Engineer: What surface does this 64-residue minibinder cover on its target, a DUF1905 domain-containing protein from Microbacterium?

The target sequence is MADPRLEVYRRDQVYPVRMIIEFDGDVFRWDAREDSAWFFTAVPPELSEEIREIPRPYRGFGSVRVRAQIGGSEWSTSIFPGSSGSYVLPLKKKVRDAESLVEGGPVSVRLEVLDG

The starting binder is MPNYTKSERKLLRLMERVIEVAPFMKPIVGPVMAKMENGETLSEAQVQNMIEQLQHILYIMKQQ

The predicted pose of the binder on its target:
């Protein structure tokens, strides 16, 4: 029985489950010490839950590797479990400078989840 | 003090380093350290996966 729809079904959707999310957030400083600056934005709670549900063989410490894009900047990094259950995305200096990201300011993020 | 393997000693050193340079990770890393201190064992595969994650975390944190 060579049903074309069955062939598409049996040819598993070419790729592993790939999750791409987009969200708006705020740049925030963690640790709040003036001589030490860690900058993040939080992945919204509902999207964080979806990412957390992706099956993985080893969770380790719960970090998730991603391909991130903000404006013209695109790079590979990880998101980390935050205290509120939302993942947090680190915003390295090169990206902050290139995209004019400032503490308390807005950011629009596209993430492709790579672990999974 | 439990007799740790080489891999377990490396994992412990990396966890200590991550807590020092990235305190926000302490609630996640600390419980694993405590379990190992209490003699709980991890498979070699789990240890290697955790080592790789901590090395990546340290790399990312150096870019802040």
């Amino acid at each position: 029985m060579a049903d074309p729809r069955l062939e598409v079904y049996r040819r598993d959707q070419v790729y592993p489950v790939r999750m791409i999310i987009e969200f708006d957030g705020d740049v925030f400083r963690w640790d709040a010490r003036e001589d030490s600056a860690w900058f993040f934005t939080a992945v919204p709670p509902e999207l964080s839950e979806e990412i957390r549900e992706i099956p993985r063989p080893y969770r380790g410490f719960g970090s998730v590797r991603v391909r991130a894009q903000i404006g013209g900047s695109e790079w590979s990094t990880s998101i980390f479990p935050g205290s509120s259950g939302s993942y947090v995305l680190p915003l390295k200096k090169k990206v902050r400078d290139a995209e004019s990201l400032v503490e308390g300011g807005p950011v629009s993020v596209r993430l492709e989840v790579l672990d999974g | 003090m439990p007799n740790y393997t080489k891999s377990e000693r490396k994992l412990l050193r990396l966890m200590e380093r991550v807590i020092e340079v990235a305190p926000f990770m302490k609630p996640i890393v600390g419980p694993v350290m405590a379990k190992m201190e209490n003699g709980e064992t991890l498979s070699e595969a789990q240890v290697q996966n955790m080592i790789e994650q901590l090395q990546h975390i340290l790399y990312i944190m150096k870019q802040q």

Analyst: It covers a loop running from target Tyr58 through Phe61, a strand bearing Ser78 and Phe80, and nearby Trp30, Trp38, Phe40 and Arg65. All structures and binding effects here are computed estimates, untested by experiment.

Engineer: In the first round, does binding survive the binder replacement His56Arg intact?

Analyst: Yes, and it is predicted to improve. In helix 3, His56 rests against target Arg65 and hydrogen-bonds to target Ser78. Arginine loses that bond and puts a positive charge beside Arg65, which hardly explains a gain. The benefit may arise elsewhere: binder Leu11 now meets target Phe61, binder Gln53 bonds to target Ser63, and binder Gln63 pairs backbones with target Lys93. His56Arg enters the parent sequence, the best design so far.

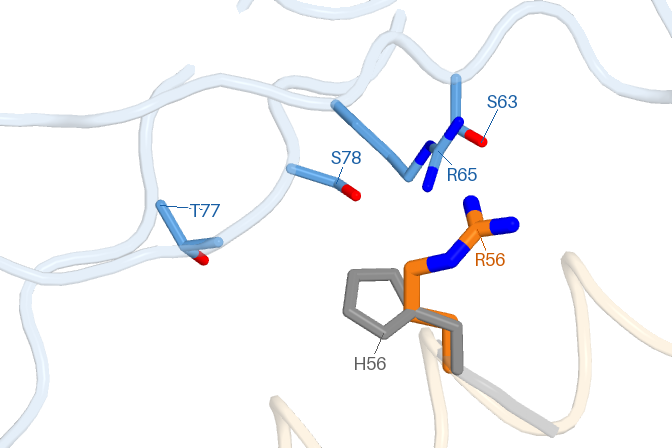
His56Arg is shown with the old side chain gray, the new one orange, and target Ser63, Arg65, Thr77 and Ser78 blue. Each close-up shows one of several predicted models, with close polar atoms joined by dashes; only those that persist from model to model count as bonds in the text.

Engineer: Is the Gln46Glu variant a stronger or weaker binder than the parent sequence?

Analyst: Weaker, by prediction. Gln46 in helix 3 lies against target Tyr58, whereas glutamate finds no lasting partner. Binder Ala45 also leaves Tyr58, and binder Leu11 and Met50 lose loop contacts, despite new hydrogen bonds from binder Val21 and Asn49. A charge may be poorly suited to lying against that ring. Gln46 stays.

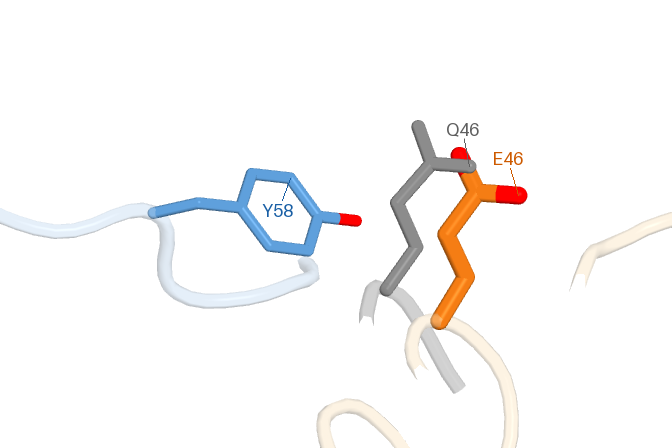
Gln46Glu is shown beside target Tyr58.

Engineer: Is Ala22Tyr predicted to strengthen or weaken binding?

Analyst: Neither; predicted binding stays about the same. This binder loop position touches target Trp38 with either side chain. With tyrosine, binder Phe24 and Met25 lose target Phe80, which may cancel anything the larger ring offers. Ala22 is kept.

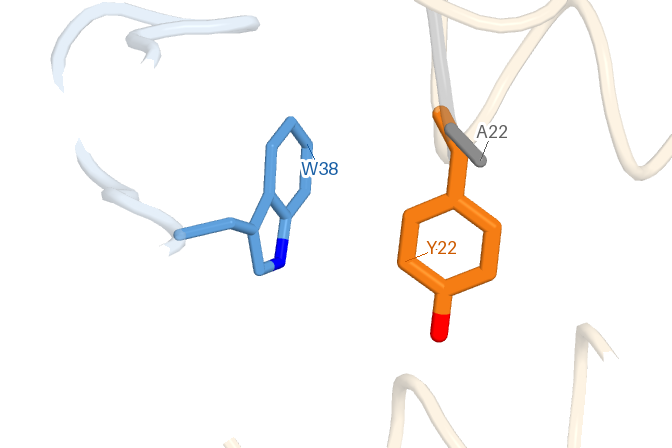
Ala22Tyr is shown beside target Trp38.

Engineer: Does binding survive Ile28Val intact?

Analyst: Yes, intact in the prediction. Ile28 in helix 2 reaches target Phe61 and Pro81. Valine, a carbon shorter, reaches only Phe61, suggesting that the Pro81 contact is dispensable. The parent sequence is unchanged.

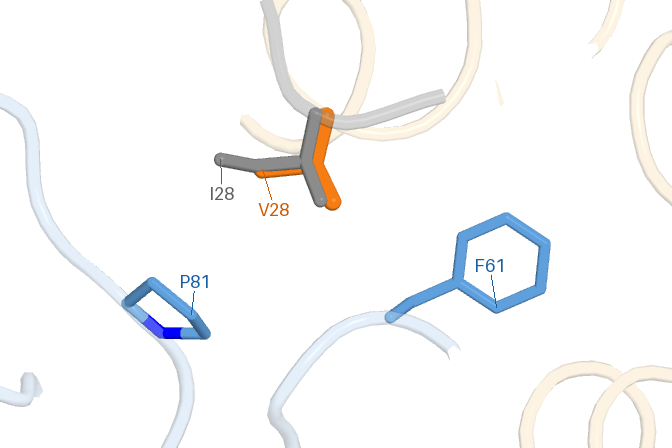
Ile28Val is shown with target Phe61 and Pro81.

Engineer: Does Leu11Lys make a stronger or weaker binder than the parent sequence?

Analyst: A far weaker one, as modelled. Leu11 in helix 1 touches target Phe61, but the lysine variant cannot be placed reliably on the target, so its contacts are unknown. A charge may disrupt the hydrophobic packing that supports the binder's helices and receives the ring. Leucine stays.

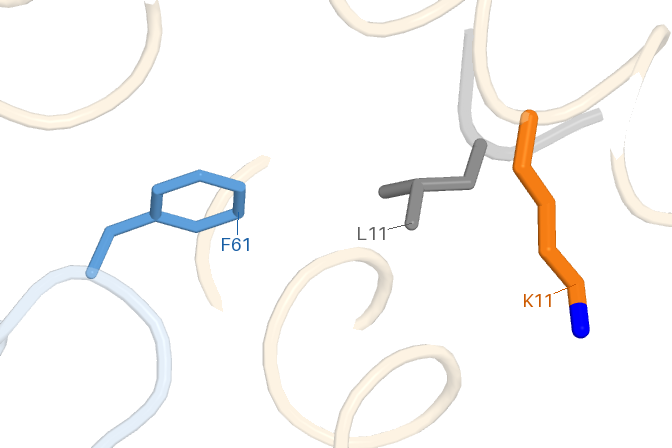
Leu11Lys is shown near target Phe61, with the variant overlaid on the earlier design's pose.

Engineer: Is Ile57Glu expected to strengthen or weaken binding?

Analyst: It is expected to weaken it. Ile57 in helix 3 sits against target Phe80. Glutamate keeps that contact and adds hydrogen bonds to target Ser63 and Ser78, but these probably fail to repay the cost of drawing a charge out of water. Among other shifts, binder Gln53 loses its bond to the backbone of target Arg59. The replacement is dropped.

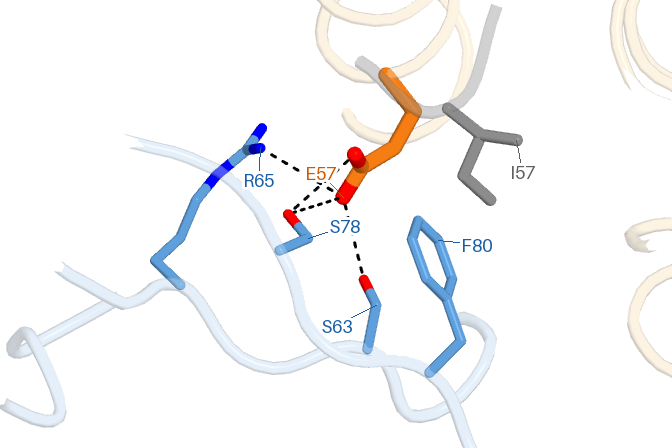
Ile57Glu is shown with target Ser63, Arg65, Ser78 and Phe80.

Engineer: Does binding come through Leu11Phe intact?

Analyst: No, predicted binding weakens greatly. Where leucine meets target Phe61, phenylalanine leaves the whole binding arrangement uncertain. Since both a charged chain and a hydrophobic ring fare badly, I infer that this position depends on leucine's size and shape. Leu11 remains.

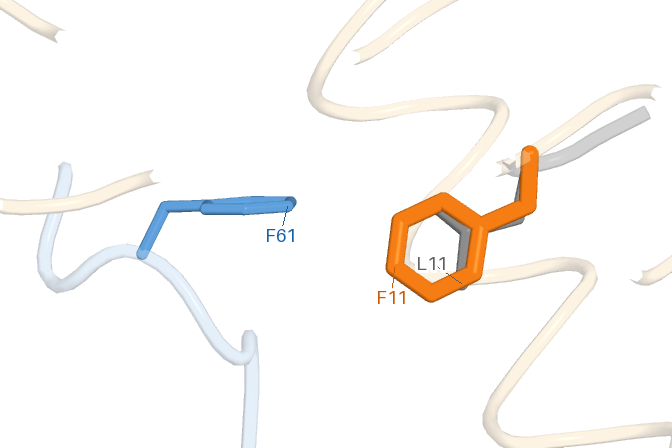
Leu11Phe is shown near target Phe61.

Engineer: Is the Leu54Gln variant stronger or weaker than the parent sequence?

Analyst: Far weaker, according to the prediction. Both side chains reach from helix 3 to target Phe61, and the only contact lost is between binder Phe24 and target Phe80. That seems too little for so large a drop. A polar amide may be costly in the greasy pocket around Phe61. Leu54 is retained.

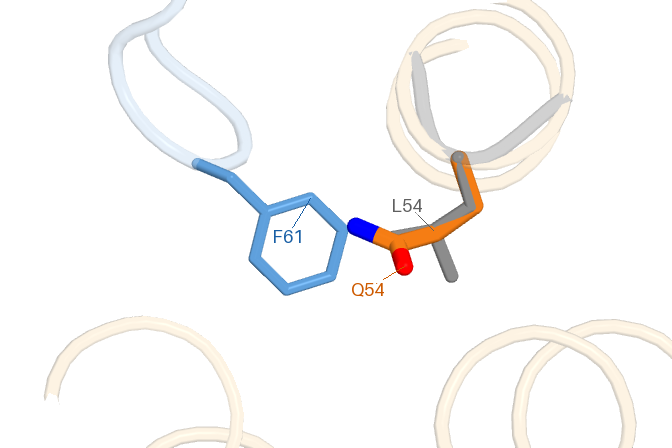
Leu54Gln is shown beside target Phe61.

Engineer: Is Gln46Met predicted to strengthen or weaken binding?

Analyst: It is predicted to weaken it. Methionine lies against target Tyr58 as glutamine does, so the contacts leave this unexplained. Taken with the glutamate result, it suggests a preference for a neutral, polar side chain. Gln46 stays.

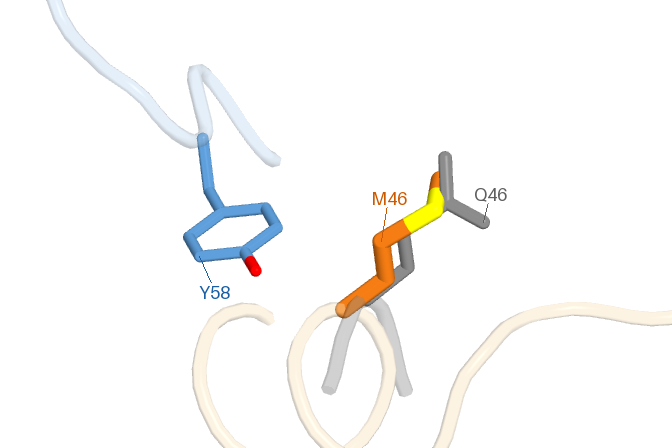
Gln46Met is shown beside target Tyr58.

Engineer: Does binding survive Arg56Gly intact?

Analyst: No, it weakens in the model. Glycine removes the like-charge pairing with target Arg65, but makes no consistent target contact of its own. Its flexibility may also destabilize helix 3. The parent sequence keeps Arg56.

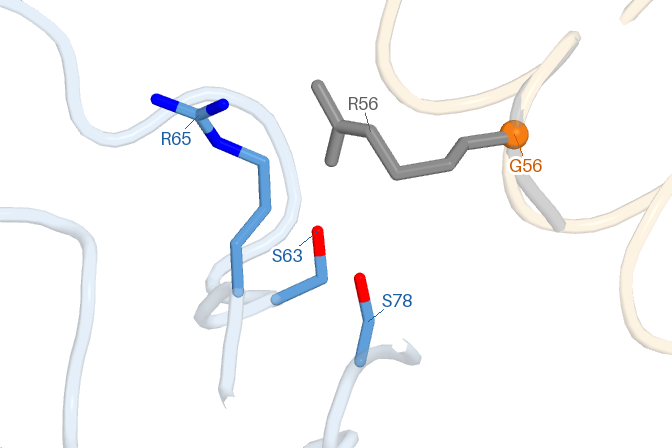
Arg56Gly is shown with target Ser63, Arg65 and Ser78.

Engineer: Is the Ile28Gln variant a stronger or weaker binder than the parent sequence?

Analyst: Stronger, as computed. Glutamine preserves isoleucine's contacts with target Phe61 and Pro81, while the backbone of binder Val21 gains a hydrogen bond to target Trp38. That bond may contribute. With valine also tolerated, position 28 may be a partly exposed rim site, where an amide can touch the target and still reach water. Ile28Gln is carried forward.

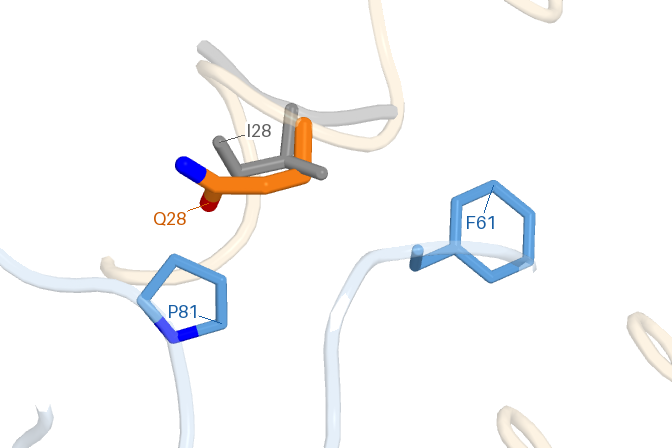
Ile28Gln is shown with target Phe61 and Pro81.

Engineer: Should we expect Gln53Glu to strengthen or weaken binding?

Analyst: Neither; predicted binding is about level. Gln53 in helix 3 touches target Gly60 and hydrogen-bonds to Ser63 and the backbone of Arg59 and Phe61. Glutamate trades the Arg59 bond for one to the Ser63 backbone, so the loop plausibly satisfies its charge. Elsewhere, binder Met61 gains target Phe80, while binder Val21 and Ile60 lose target Trp38. Gln53 stays.

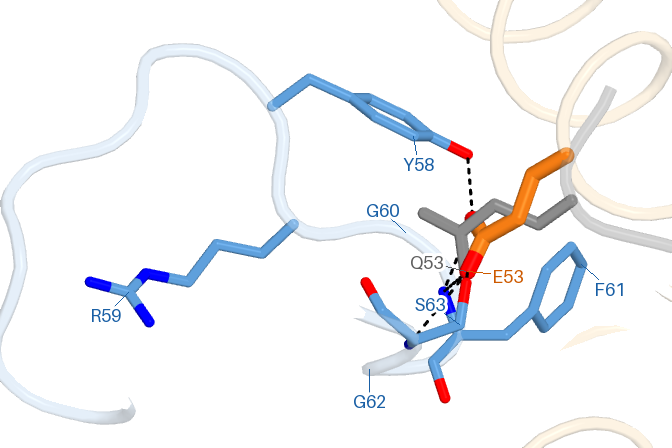
Gln53Glu is shown with the target loop from Tyr58 to Ser63.

Engineer: Does binding survive Met61Ala intact?

Analyst: Yes, and the prediction improves. Near the end of helix 3, alanine touches target Trp38 just as methionine does, so the contacts offer no clear reason. Perhaps a small, helix-favoring residue fits beside the broad ring without a flexible chain having to be immobilized. Met61Ala joins the parent sequence.

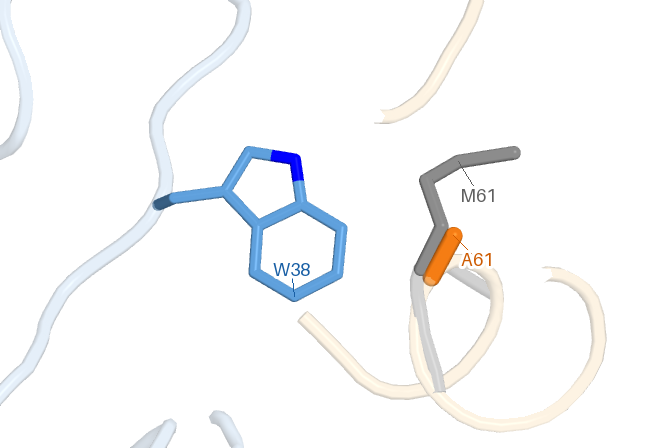
Met61Ala is shown beside target Trp38.

Engineer: With Ala61 in place, is the Gln53Glu variant stronger or weaker than the parent sequence?

Analyst: Neither, about on par in the model. Glutamate again gives up target Arg59, this time bonding to the backbone of Phe61, Gly62 and Ser63 and to the Ser63 side chain. Binder Ile60 loses target Phe80. The richer network brings no net predicted gain, so glutamine remains.

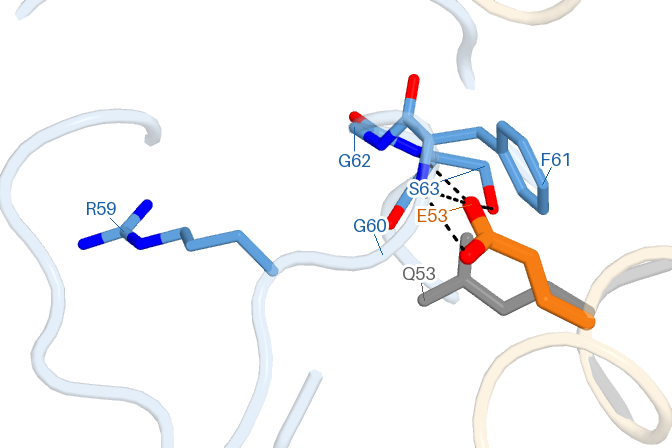
Gln53Glu is shown with the target loop from Arg59 to Ser63.

Engineer: Is Arg56Thr predicted to strengthen or weaken binding?

Analyst: Neither; the prediction hardly moves. Threonine leaves target Arg65 and only grazes Ser78, while binder Leu11 picks up target Phe61 and binder Asn49 bonds to the backbone of target Gly60. The Arg65 contact thus appears optional, which makes helix flexibility a likelier explanation for glycine's result. Arg56 stays.

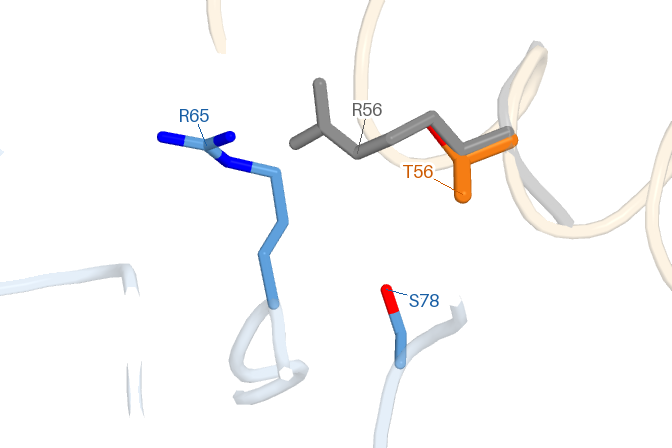
Arg56Thr is shown with target Arg65 and Ser78.

Engineer: Does binding survive Glu37Gln intact?

Analyst: Yes, it is predicted to hold. Neither side chain at this helix 2 position engages the target consistently, which probably explains why removing the charge matters little. Binder Leu11 gains contact with target Phe61 without evident benefit. Glu37 is kept.

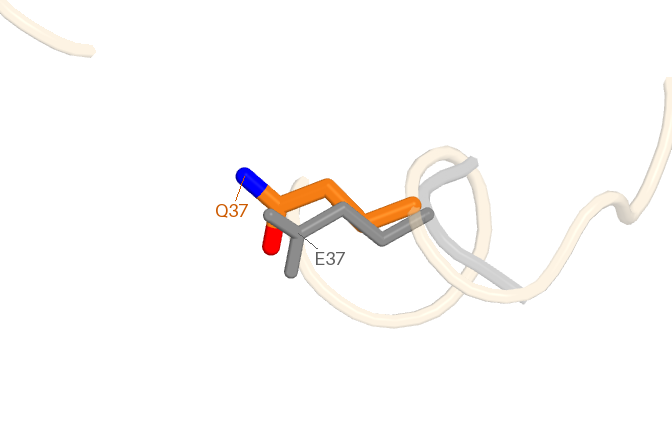
Glu37Gln is shown with no target residue near enough to draw.

Engineer: Is the Gln63Leu variant a stronger or weaker binder than the parent sequence?

Analyst: Neither, about on par by prediction. At the end of helix 3, both residues lean on target Lys92 and form a backbone hydrogen bond with Lys93. Such a bond needs no particular side chain, which may explain the tolerance. Gln63 remains.

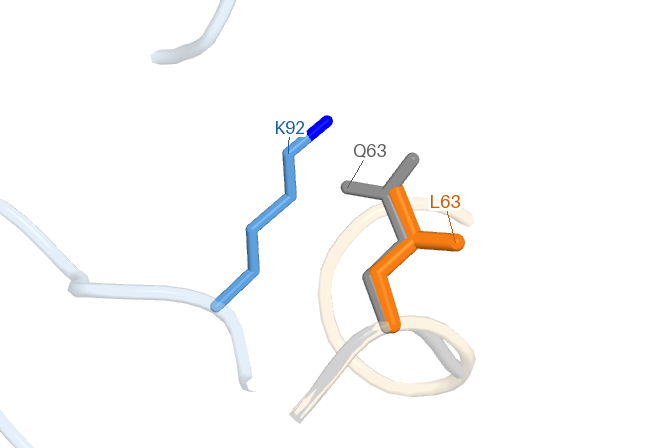
Gln63Leu is shown beside target Lys92.

Engineer: Which design comes out best overall?

Analyst: The one carrying Ile28Gln/His56Arg/Met61Ala, which is predicted to bind far better than the start and has a confidently modelled interface.

Its sequence is MPNYTKSERKLLRLMERVIEVAPFMKPQVGPVMAKMENGETLSEAQVQNMIEQLQRILYIAKQQ

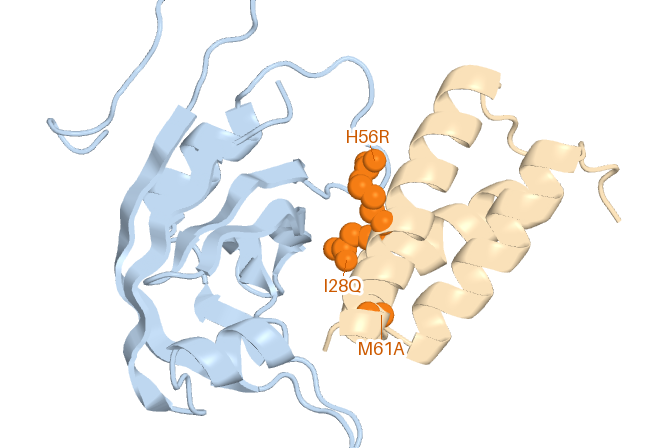
The final complex is shown with the target pale blue, the binder pale orange, and the Ile28Gln/His56Arg/Met61Ala side chains as orange spheres.

Engineer: What does this target want from a binder?

Analyst: The predictions favor a hydrophobic pocket for target Phe61, lined by binder Met15, Val29, Val32, Met50 and Leu54. They strongly favor leucine at 54 and at 11, even though Leu11 touches the ring in only some models. At nearby position 28, glutamine does better than isoleucine or valine.

Binder Phe24, Met25, Ile57 and Ile60 cover target Phe80, with Phe24 and Ile60 also reaching Trp38, where a small alanine at binder position 61 is preferred to methionine. Along the target loop, the predictions favor glutamine at binder position 46 and a hydrogen-bonding glutamine or glutamate at 53. Position 56 accepts arginine or threonine, and 22, 37 and 63 tolerate the replacements tried. Positions never varied are supported only by their modelled contacts.

The predictions argue against lysine or phenylalanine at 11, glutamine at 54, glutamate or methionine at 46, and glycine at 56. They also disfavor trading hydrophobic Ile57 for a negative charge against target Phe80, even when that adds hydrogen bonds.